The surface this nanobody covers runs from the edge of a β-sheet, set with histidines, across to a helix bearing leucines and charged side chains, and takes in nearby loops and the N-terminus. It belongs to a UspA domain-containing protein from Burkholderiaceae.

Target sequence: MTVVVLAADGSPSSEAAAARLVTRPLFAPPLVVHVVHVSPALGAAGRQVMPGAELALENKASAARAFDGVGAALGPLATEMHRHWVTGDPAHEIMRLAAELDADAIVVGSKRRGALANAILGSVATTILGKSQVPVVVVNRDEATTGT

Starting nanobody: QVQLVESGGGLVQAGGSLRLSCAVSGRTSSTKVMGWFRQAPGKEREFVAGILVKFNSTYVADSAKGRFTISRDNAKNSVYLQMDSLKPEDTALYYCAARDRPERIIMSREENYNYWGQGTQVTVSS

Co-folded model of the target and the binder:
Amino acid sequence: MTVVVLAADGSPSSEAAAARLVTRPLFAPPLVVHVVHVSPALGAAGRQVMPGAELALENKASAARAFDGVGAALGPLATEMHRHWVTGDPAHEIMRLAAELDADAIVVGSKRRGALANAILGSVATTILGKSQVPVVVVNRDEATTGT
Amino acid sequence: QVQLVESGGGLVQAGGSLRLSCAVSGRTSSTKVMGWFRQAPGKEREFVAGILVKFNSTYVADSAKGRFTISRDNAKNSVYLQMDSLKPEDTALYYCAARDRPERIIMSREENYNYWGQGTQVTVSS
């Protein structure tokens, strides 16, 4: 059994990371994928001062879209896909969850931009790579994969 | 040392809704994962939905996806199954189950659960 934590921020990069697991299976079945969406933390009183019900609905909708996108990309490859919606610092919450669930790996998406030719690791992926005690798999989004 | 008691079952018309409850008593530290299973007459027991209690993380079987929602009341030792858009094929005896460890679980496999309730009947008329 393989247990993986997959970061899902609703971006094409996170969906491409999920899709790459299907097209190039890296993990032996049965595969349990814990899909984590981390909502942004607002300032200390910001979330409490704004219309909290409206913000909560928007964050819930964003989480649902992120989960649905990754779920569609994973398809039947995952034996189970567990949905984790949390609020806080993304890198911290992802690494904490991976440790508490005894995950075998953390999977994050990354983006390549054409002219710059460099993989652009977001601050979350960079932090996880620098601090994680769990193996980290970075999946670069290939423009050819999203074409045709 | 842990007892699970289901409630909220009954007779409902197709398209209707029911909310099942699973009350946990005794050693609540032994309920890290909670699951709902169901067994229709003449069929094997099947997974419906599960939750990692601490993380509020959920998984729902394909047959119930979009119609059923599992949740937990943080103030009570209770787990709920909200069932919407009920169909006659949802007619079954519904069981609550619990596991004492949250890591490295396949929620849909009944052999992973340590404790079981006696079940509550749900009947959906056409």
């Amino acid at each position: 059994m393989t247990v993986v934590v997959l970061a899902a921020d609703g971006s094409p990069s996170s969906e491409a990371a999920a899709a790459r697991l299907v097209t190039r299976p890296l993990f032996a079945p049965p595969l349990v994928v814990h899909v984590v969406h981390v909502s942004p933390a607002l300032g200390a009183a910001g979330r409490q001062v704004m219309p909290g019900a409206e913000l909560a609905l928007e964050n819930k909708a964003s989480a649902a879209r992120a989960f649905d996108g990754v779920g569609a990309a994973l398809g039947p490859l995952a034996t189970e896909m567990h949905r984790h919606w949390v609020t806080g610092d993304p890198a911290h919450e992802i690494m904490r969850l991976a440790a508490e669930l005894d995950a075998d790996a953390i999977v994050v998406g990354s983006k390549r931009r054409g002219a710059l030719a460099n993989a652009i690791l977001g601050s979350v992926a960079t932090t996880i790579l620098g601090k994680s005690q769990v193996p980290v798999v970075v999946v670069n989004r290939d423009e050819a994969t999203t074409g045709t | 040392q842990v007892q699970l008691v289901e409630s909220g079952g009954g007779l409902v018309q197709a398209g209707g809704s029911l909310r099942l409850s699973c009350a946990v008593s005794g050693r609540t530290s032994s309920t890290k994962v909670m699951g709902w299973f169901r067994q229709a007459p003449g069929k094997e027991r099947e997974f419906v939905a599960g939750i990692l209690v601490k993380f509020n993380s959920t998984y729902v079987a394909d047959s119930a996806k979009g119609r059923f929602t599992i949740s937990r009341d943080n103030a009570k030792n209770s787990v709920y199954l909200q069932m919407d858009s009920l169909k006659p094929e949802d007619t079954a005896l519904y069981y609550c189950a619990a596991r004492d460890r949250p890591e490295r679980i396949i929620m849909s496999r009944e052999e992973n659960y340590n404790y079981w309730g006696q079940g509550t009947q749900v009947t959906v008329s056409s």

Every structure here is predicted, and every effect on binding is computed from those structures rather than measured. Residues are numbered sequentially along each chain, without an antibody numbering scheme. Substitutions are always in the nanobody, and each mutant is built on and compared with the best design so far, called the template.

## P102L/E103Q

What does P102L/E103Q do in CDR3, where Pro102 only grazes target Leu101, and Glu103 rests against target Leu101 and Asp102?

The modelled interaction gets stronger, and this mutant becomes the template. Leu102 packs against target Leu101, while Gln103 keeps the old contacts and adds a hydrogen bond to the backbone of target Glu100. Better packing and less negative charge beside an acidic patch probably outweigh the losses elsewhere, including a backbone bond to target Arg83. Neither substitution can be credited alone.

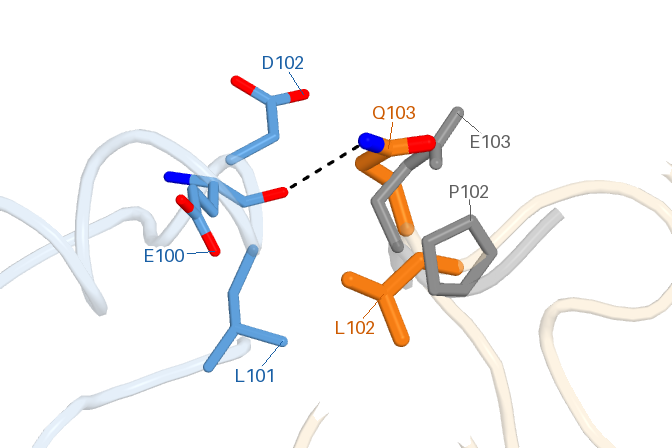
P102L/E103Q beside target Glu100, Leu101 and Asp102, with old side chains gray, new ones orange and target residues blue. Here and below, any dashes link polar atoms that lie close in one sampled model; the text follows the consensus of the predictions, so the two can differ.

## F55G/S108Y

In CDR2, Phe55 lies against target His84, Leu97, Glu100 and Leu101, while Ser108 in CDR3 hydrogen-bonds to target Glu80 through both backbone and side chain. How does F55G/S108Y fare?

It is far inferior by the score, and no reliable pose emerges. Glycine presumably strips away a broad hydrophobic contact, and tyrosine may not fit where serine does.

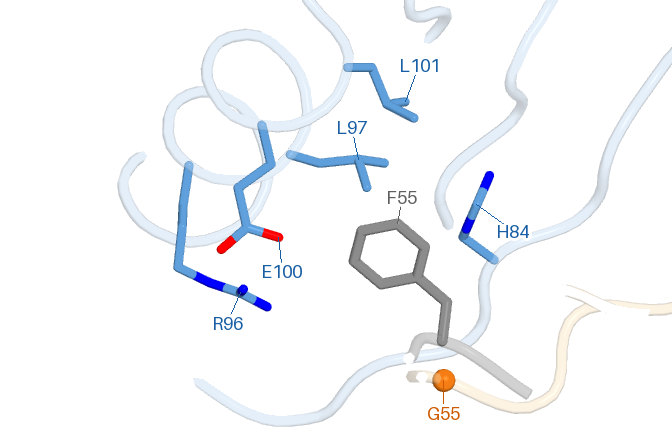
F55G overlaid on the template's pose, with target His84, Leu97, Glu100 and Leu101.

## L102I

What happens when L102I moves the branch point of the CDR3 leucine that leans on target Leu101?

Predicted affinity is essentially unchanged, so the template keeps leucine. Ile102 touches target Glu100 as well as Leu101, and the two hydrophobic shapes appear to serve about equally.

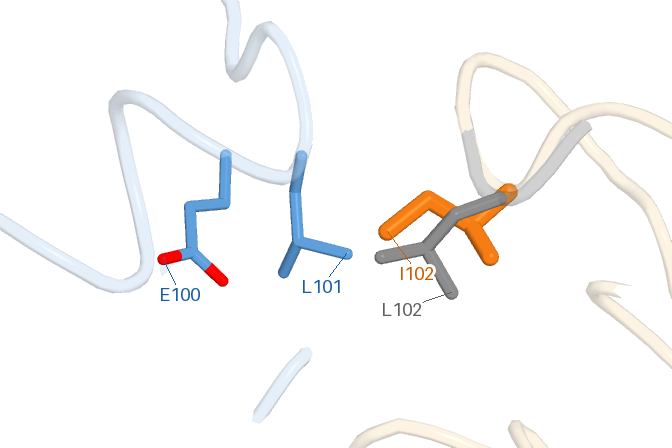
L102I next to target Glu100 and Leu101.

## L52Y/R104P

Leu52 in CDR2 scarcely reaches target His34 and His84. Arg104 in CDR3 forms a salt bridge with target Asp104, hydrogen-bonds to the backbones of target Met1 and Asp102, and lies against that methionine. What comes of L52Y/R104P?

The pair is expected to reduce affinity. Tyr52 settles against target His34, His82 and His84 and hydrogen-bonds to His82, but Pro104 retains only the packing with target Met1. Losing arginine's polar network probably costs more than any gain from the ring.

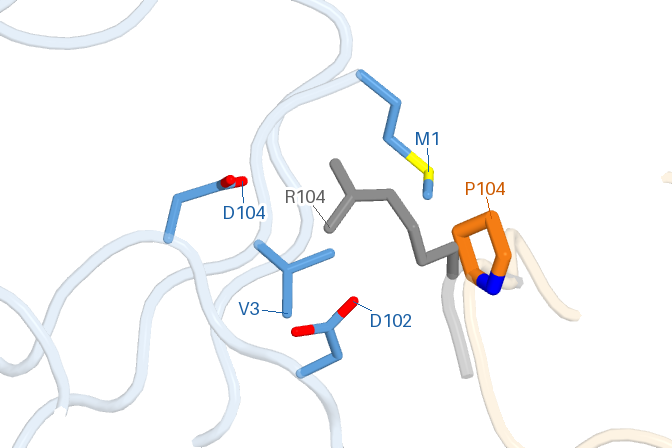
R104P among target Met1, Val3, Asp102 and Asp104.

## K54R/M107P

How does the interface respond to K54R/M107P? Lys54 in CDR2 forms a salt bridge with target Glu100, close to target Arg96. Met107 in CDR3 rests on target His82, and its backbone hydrogen-bonds to target Glu80.

By the model, this mutant is much less likely to bind. It cannot be placed with confidence, so there are no contacts to inspect. Proline is a natural suspect, since it restricts the backbone and has no amide hydrogen to donate.

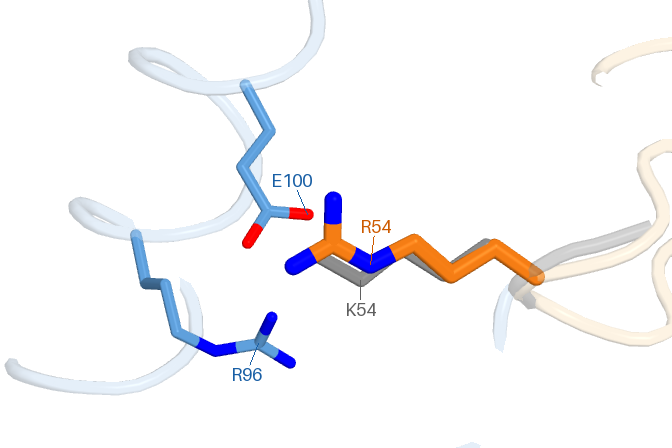
K54R superimposed on the template's pose, near target Arg96 and Glu100.

## Y59G/R104K

Tyr59 in CDR2 covers target Glu80 and His82, and the binder's Arg104 links target Met1, Asp102 and Asp104. What is the effect of Y59G/R104K?

The modelled interaction gets weaker. Lys104 preserves the salt bridge and the packing with target Met1, but loses both hydrogen bonds to the target backbone. Gly59 makes no lasting contact, and the binder's Ser57 loses its bond to target His84. Either substitution could be responsible.

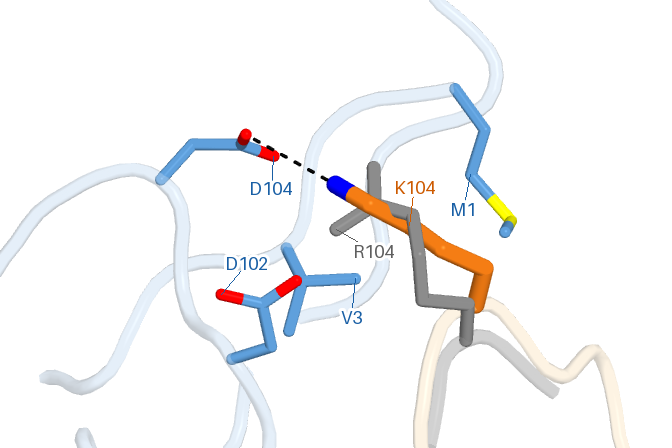
R104K with target Met1, Val3, Asp102 and Asp104.

## Q103Y

The binder's Gln103 hydrogen-bonds to the backbone of target Glu100 and sits against target Leu101 and Asp102. What if Q103Y puts an aromatic ring there?

The substitution is computed to be strongly unfavorable. Tyr103 loses the hydrogen bond and merely brushes the other two residues, while neighboring Arg104 loses its bond to the backbone of target Asp102. The ring seems unable to fit where the slimmer, more flexible glutamine does.

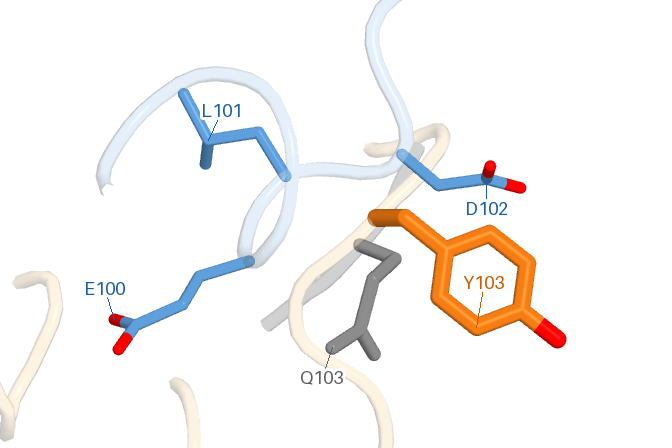
Q103Y beside target Glu100, Leu101 and Asp102.

## F55P/Q103E

Where does F55P/Q103E lead? It replaces the ring spanning target His84 and the helix, and returns the glutamine bonded to target Glu100 to its original glutamate.

The mutant is far inferior by the score and has no dependable pose. Both mutants lacking Phe55 behave this way, which suggests that the ring matters, although here the restored negative charge may also be repelled by the target's acidic residues.

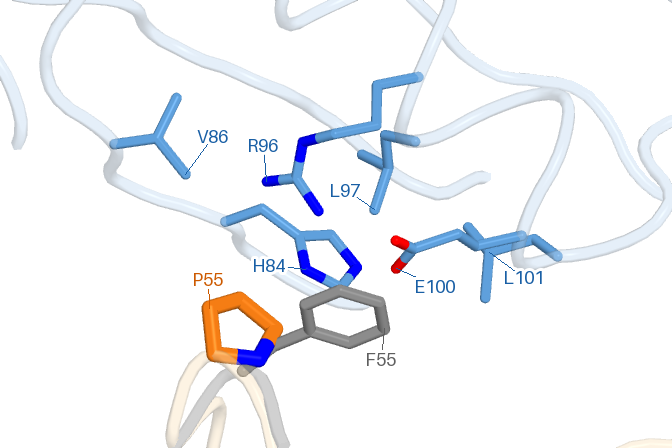
F55P laid onto the template's pose, with target His84, Leu97, Glu100 and Leu101.

## K54R

What does K54R do alone, at the lysine that both packs and pairs with target Glu100?

The modelled interaction stays about the same, and lysine remains in the template. Arg54 keeps the salt bridge and still lies near the like charge of target Arg96. Either positive side chain seems adequate, which points to M107P as the main problem in K54R/M107P.

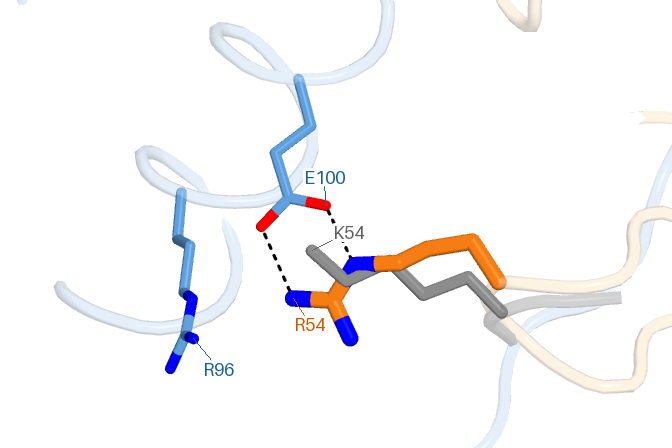
K54R near target Arg96 and Glu100.

## I106V

Ile106 in CDR3 nestles among target Met1, Pro30, Thr79 and Glu80. What follows when I106V shortens it by one carbon?

This is expected to reduce affinity sharply. Val106 still meets target Met1 and Glu80 but loses its packing with Pro30 and Thr79, and the binder's Gln103 slips off target Leu101. Isoleucine's extra reach apparently lets it span the patch, so even a conservative substitution can be costly.

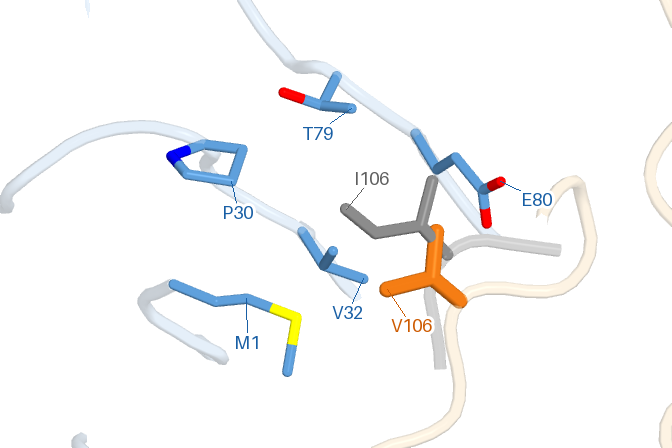
I106V among target Met1, Pro30, Thr79 and Glu80.

## I106P/S108A

How does I106P/S108A fare, changing that same isoleucine along with the serine that bonds twice to target Glu80?

The model makes binding far less likely and offers no trustworthy pose. Proline may distort this stretch of CDR3 and give up isoleucine's packing, while alanine lacks serine's hydroxyl. Their effects cannot be separated.

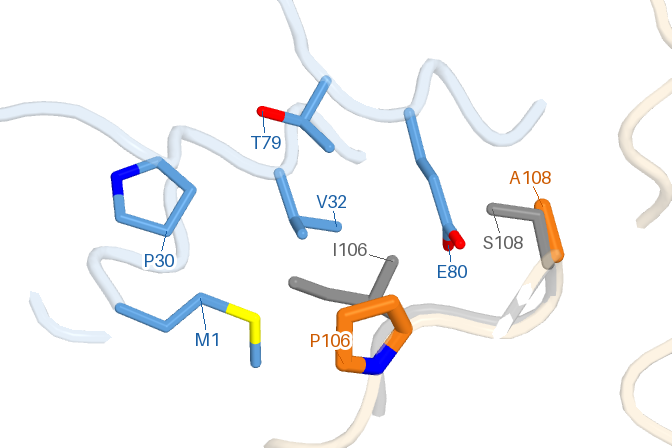
I106P/S108A with target Met1, Pro30, Thr79 and Glu80.

## R109I

Arg109 in CDR3 only skims target Pro30 and Thr79. What happens when R109I makes it hydrophobic?

The change is computed to be unfavorable. Ile109 finds no consistent contact, while the binder's Thr58 regains its backbone hydrogen bond with target Arg83. These contacts do not explain the decline.

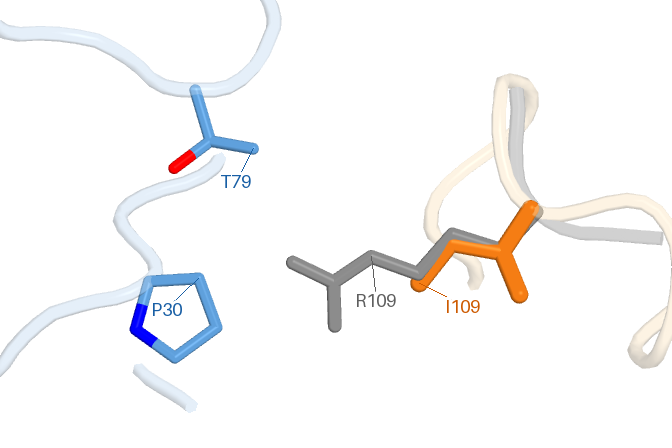
R109I near target Pro30 and Thr79.

## L102V/I106T

The binder's Leu102 touches target Leu101, and its Ile106 spans target Met1, Pro30, Thr79 and Glu80. What do the smaller side chains of L102V/I106T do?

The modelled interaction gets much weaker. Val102 still reaches target Leu101, but Thr106 keeps only target Glu80 of the four partners. Given the I106V result, the short, polar threonine is the likelier cause.

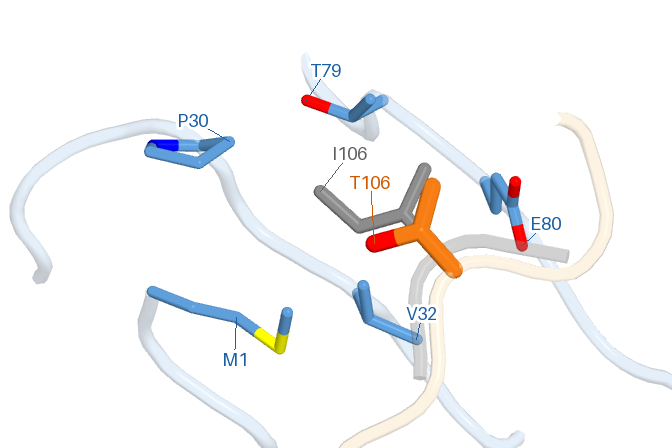
I106T among target Met1, Pro30, Thr79 and Glu80.

## L52F

What does L52F do in CDR2, where leucine makes only glancing contact with target His34 and His84?

It is expected to enhance affinity, and it joins P102L/E103Q in the template. Phe52 packs against target His34, His82 and His84, probably because a broad, flat ring covers the histidine cluster better than leucine can. Across the interface, the binder's Leu102 gains contact with target Glu100, and its Arg104 with target Val3. The result also supports blaming the proline in L52Y/R104P.

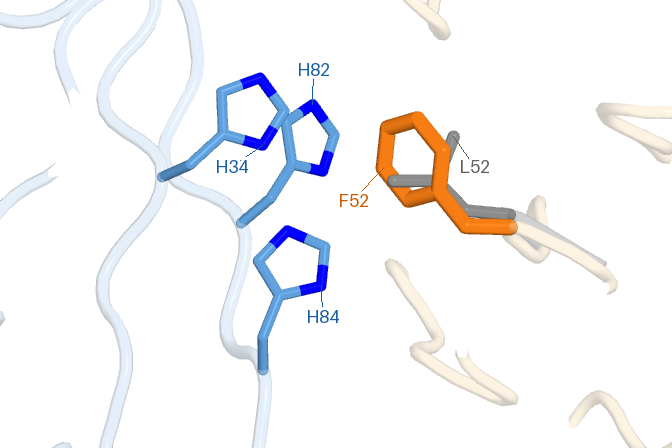
L52F beside target His34, His82 and His84.

## R109I with Phe52

With Phe52 in place, the binder's Arg109 still just brushes target Pro30 and Thr79. How does R109I fare on this template?

The two designs are about level by the score, so arginine stays. Ile109 again has no stable partner, and the contacts do not reveal why the same substitution is costly on one template and neutral on another.

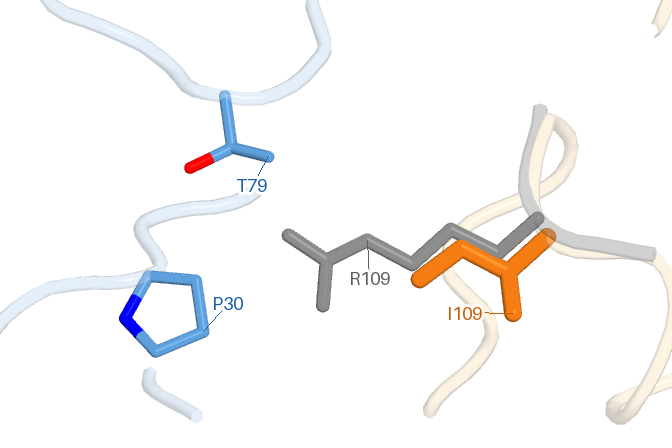
R109I alongside target Pro30 and Thr79.

## Y59K/I106H

The binder's Tyr59 lies over target Glu80 and His82, while its Ile106 fills the patch around target Pro30. What results from Y59K/I106H?

The mutant is inferior by the score. Lys59 keeps target Glu80 and hydrogen-bonds to the backbone of target Met81, but leaves His82. His106 holds target Met1, Thr79 and Glu80 but misses Pro30. Poorer packing may be the cause, along with a lost bond from the binder's Ser57 to the backbone of target Arg83.

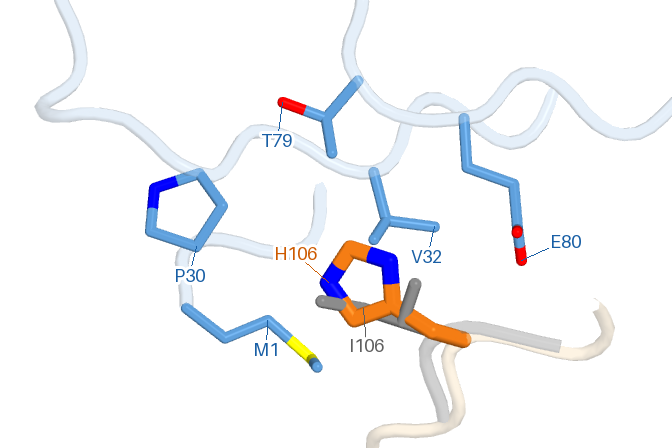
I106H among target Met1, Pro30, Thr79 and Glu80.

## F52L/M107F

What if F52L/M107F moves the aromatic ring from CDR2 to CDR3? Phe52 covers the three target histidines, while Met107 touches target His82 and bonds through its backbone to target Glu80.

The exchange is computed to be highly unfavorable. Phe107 keeps methionine's contacts, but Leu52 largely withdraws from the histidines, and the binder's Phe55 and Leu102 each lose a contact with the target helix. Undoing L52F probably explains part of the drop, and the bulk of Phe107 may add to it.

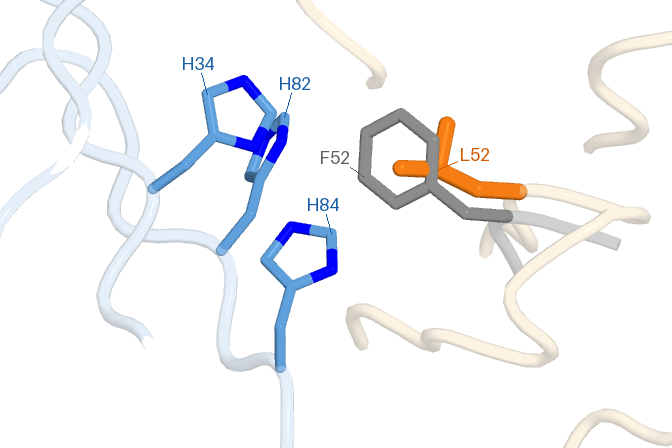
F52L beside target His34, His82 and His84.

## Y59M

What does Y59M do to the CDR2 contact with target Glu80 and His82?

Predicted affinity hardly moves, and the template keeps tyrosine. Met59 touches only target Glu80, the binder's Ile106 loses its packing with that residue, and its Ser57 no longer bonds to target Arg83. Neither the ring nor that bond appears essential, which makes their loss a less likely explanation for Y59K/I106H.

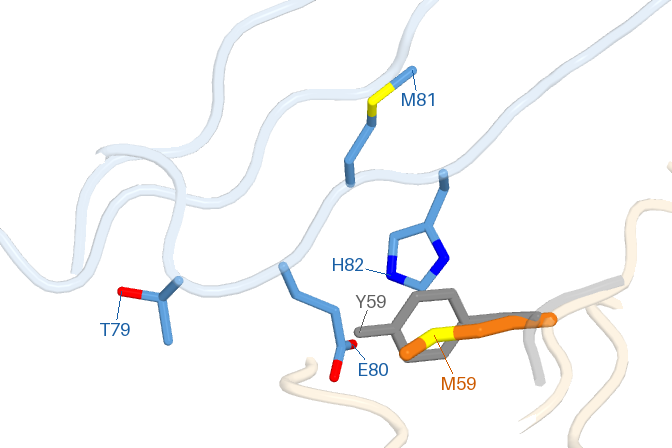
Y59M with target Thr79, Glu80, Met81 and His82.

## The best design and what the target wants

The best design is P102L/E103Q/L52F, which is far superior to the starting nanobody by the score and has a confidently predicted interface.

Final sequence: QVQLVESGGGLVQAGGSLRLSCAVSGRTSSTKVMGWFRQAPGKEREFVAGIFVKFNSTYVADSAKGRFTISRDNAKNSVYLQMDSLKPEDTALYYCAARDRLQRIIMSREENYNYWGQGTQVTVSS

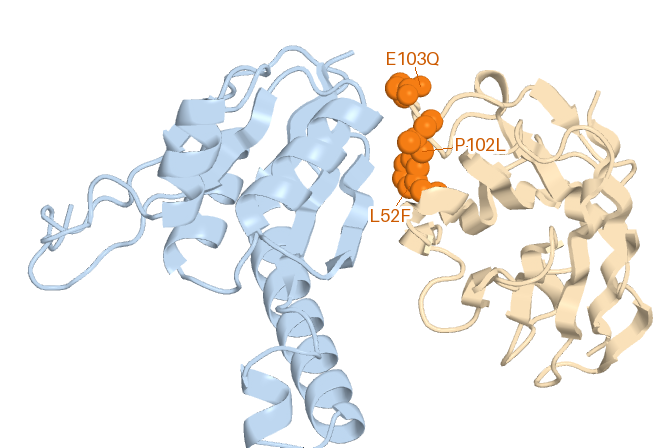
The whole final complex, with the target pale blue, the binder pale orange and the side chains that differ from the start shown as orange spheres.

In CDR2, the predictions favor an aromatic ring at position 52 over target His34, His82 and His84. They also support keeping Phe55 against the helix leucines, although it is never changed alone. Lysine and arginine at binder position 54 pair equally well with target Glu100, and position 59 accepts tyrosine or methionine.

In CDR3, they favor leucine or isoleucine at 102 against target Leu101, followed by a neutral Gln103 and a positive Arg104, which offer hydrogen bonds and complementary charge to the target's acidic patch. The binder's Ile106 is the only residue tried there that is seen to reach target Pro30, and its Met107 and Ser108 hold the loop against target Glu80.

The changes to avoid, by the model, are a shorter side chain at 106 and a bulky tyrosine at 103. Prolines and glycines at contact positions also look risky: they appear only in double mutants, but every mutant that introduces one is predicted to bind more weakly.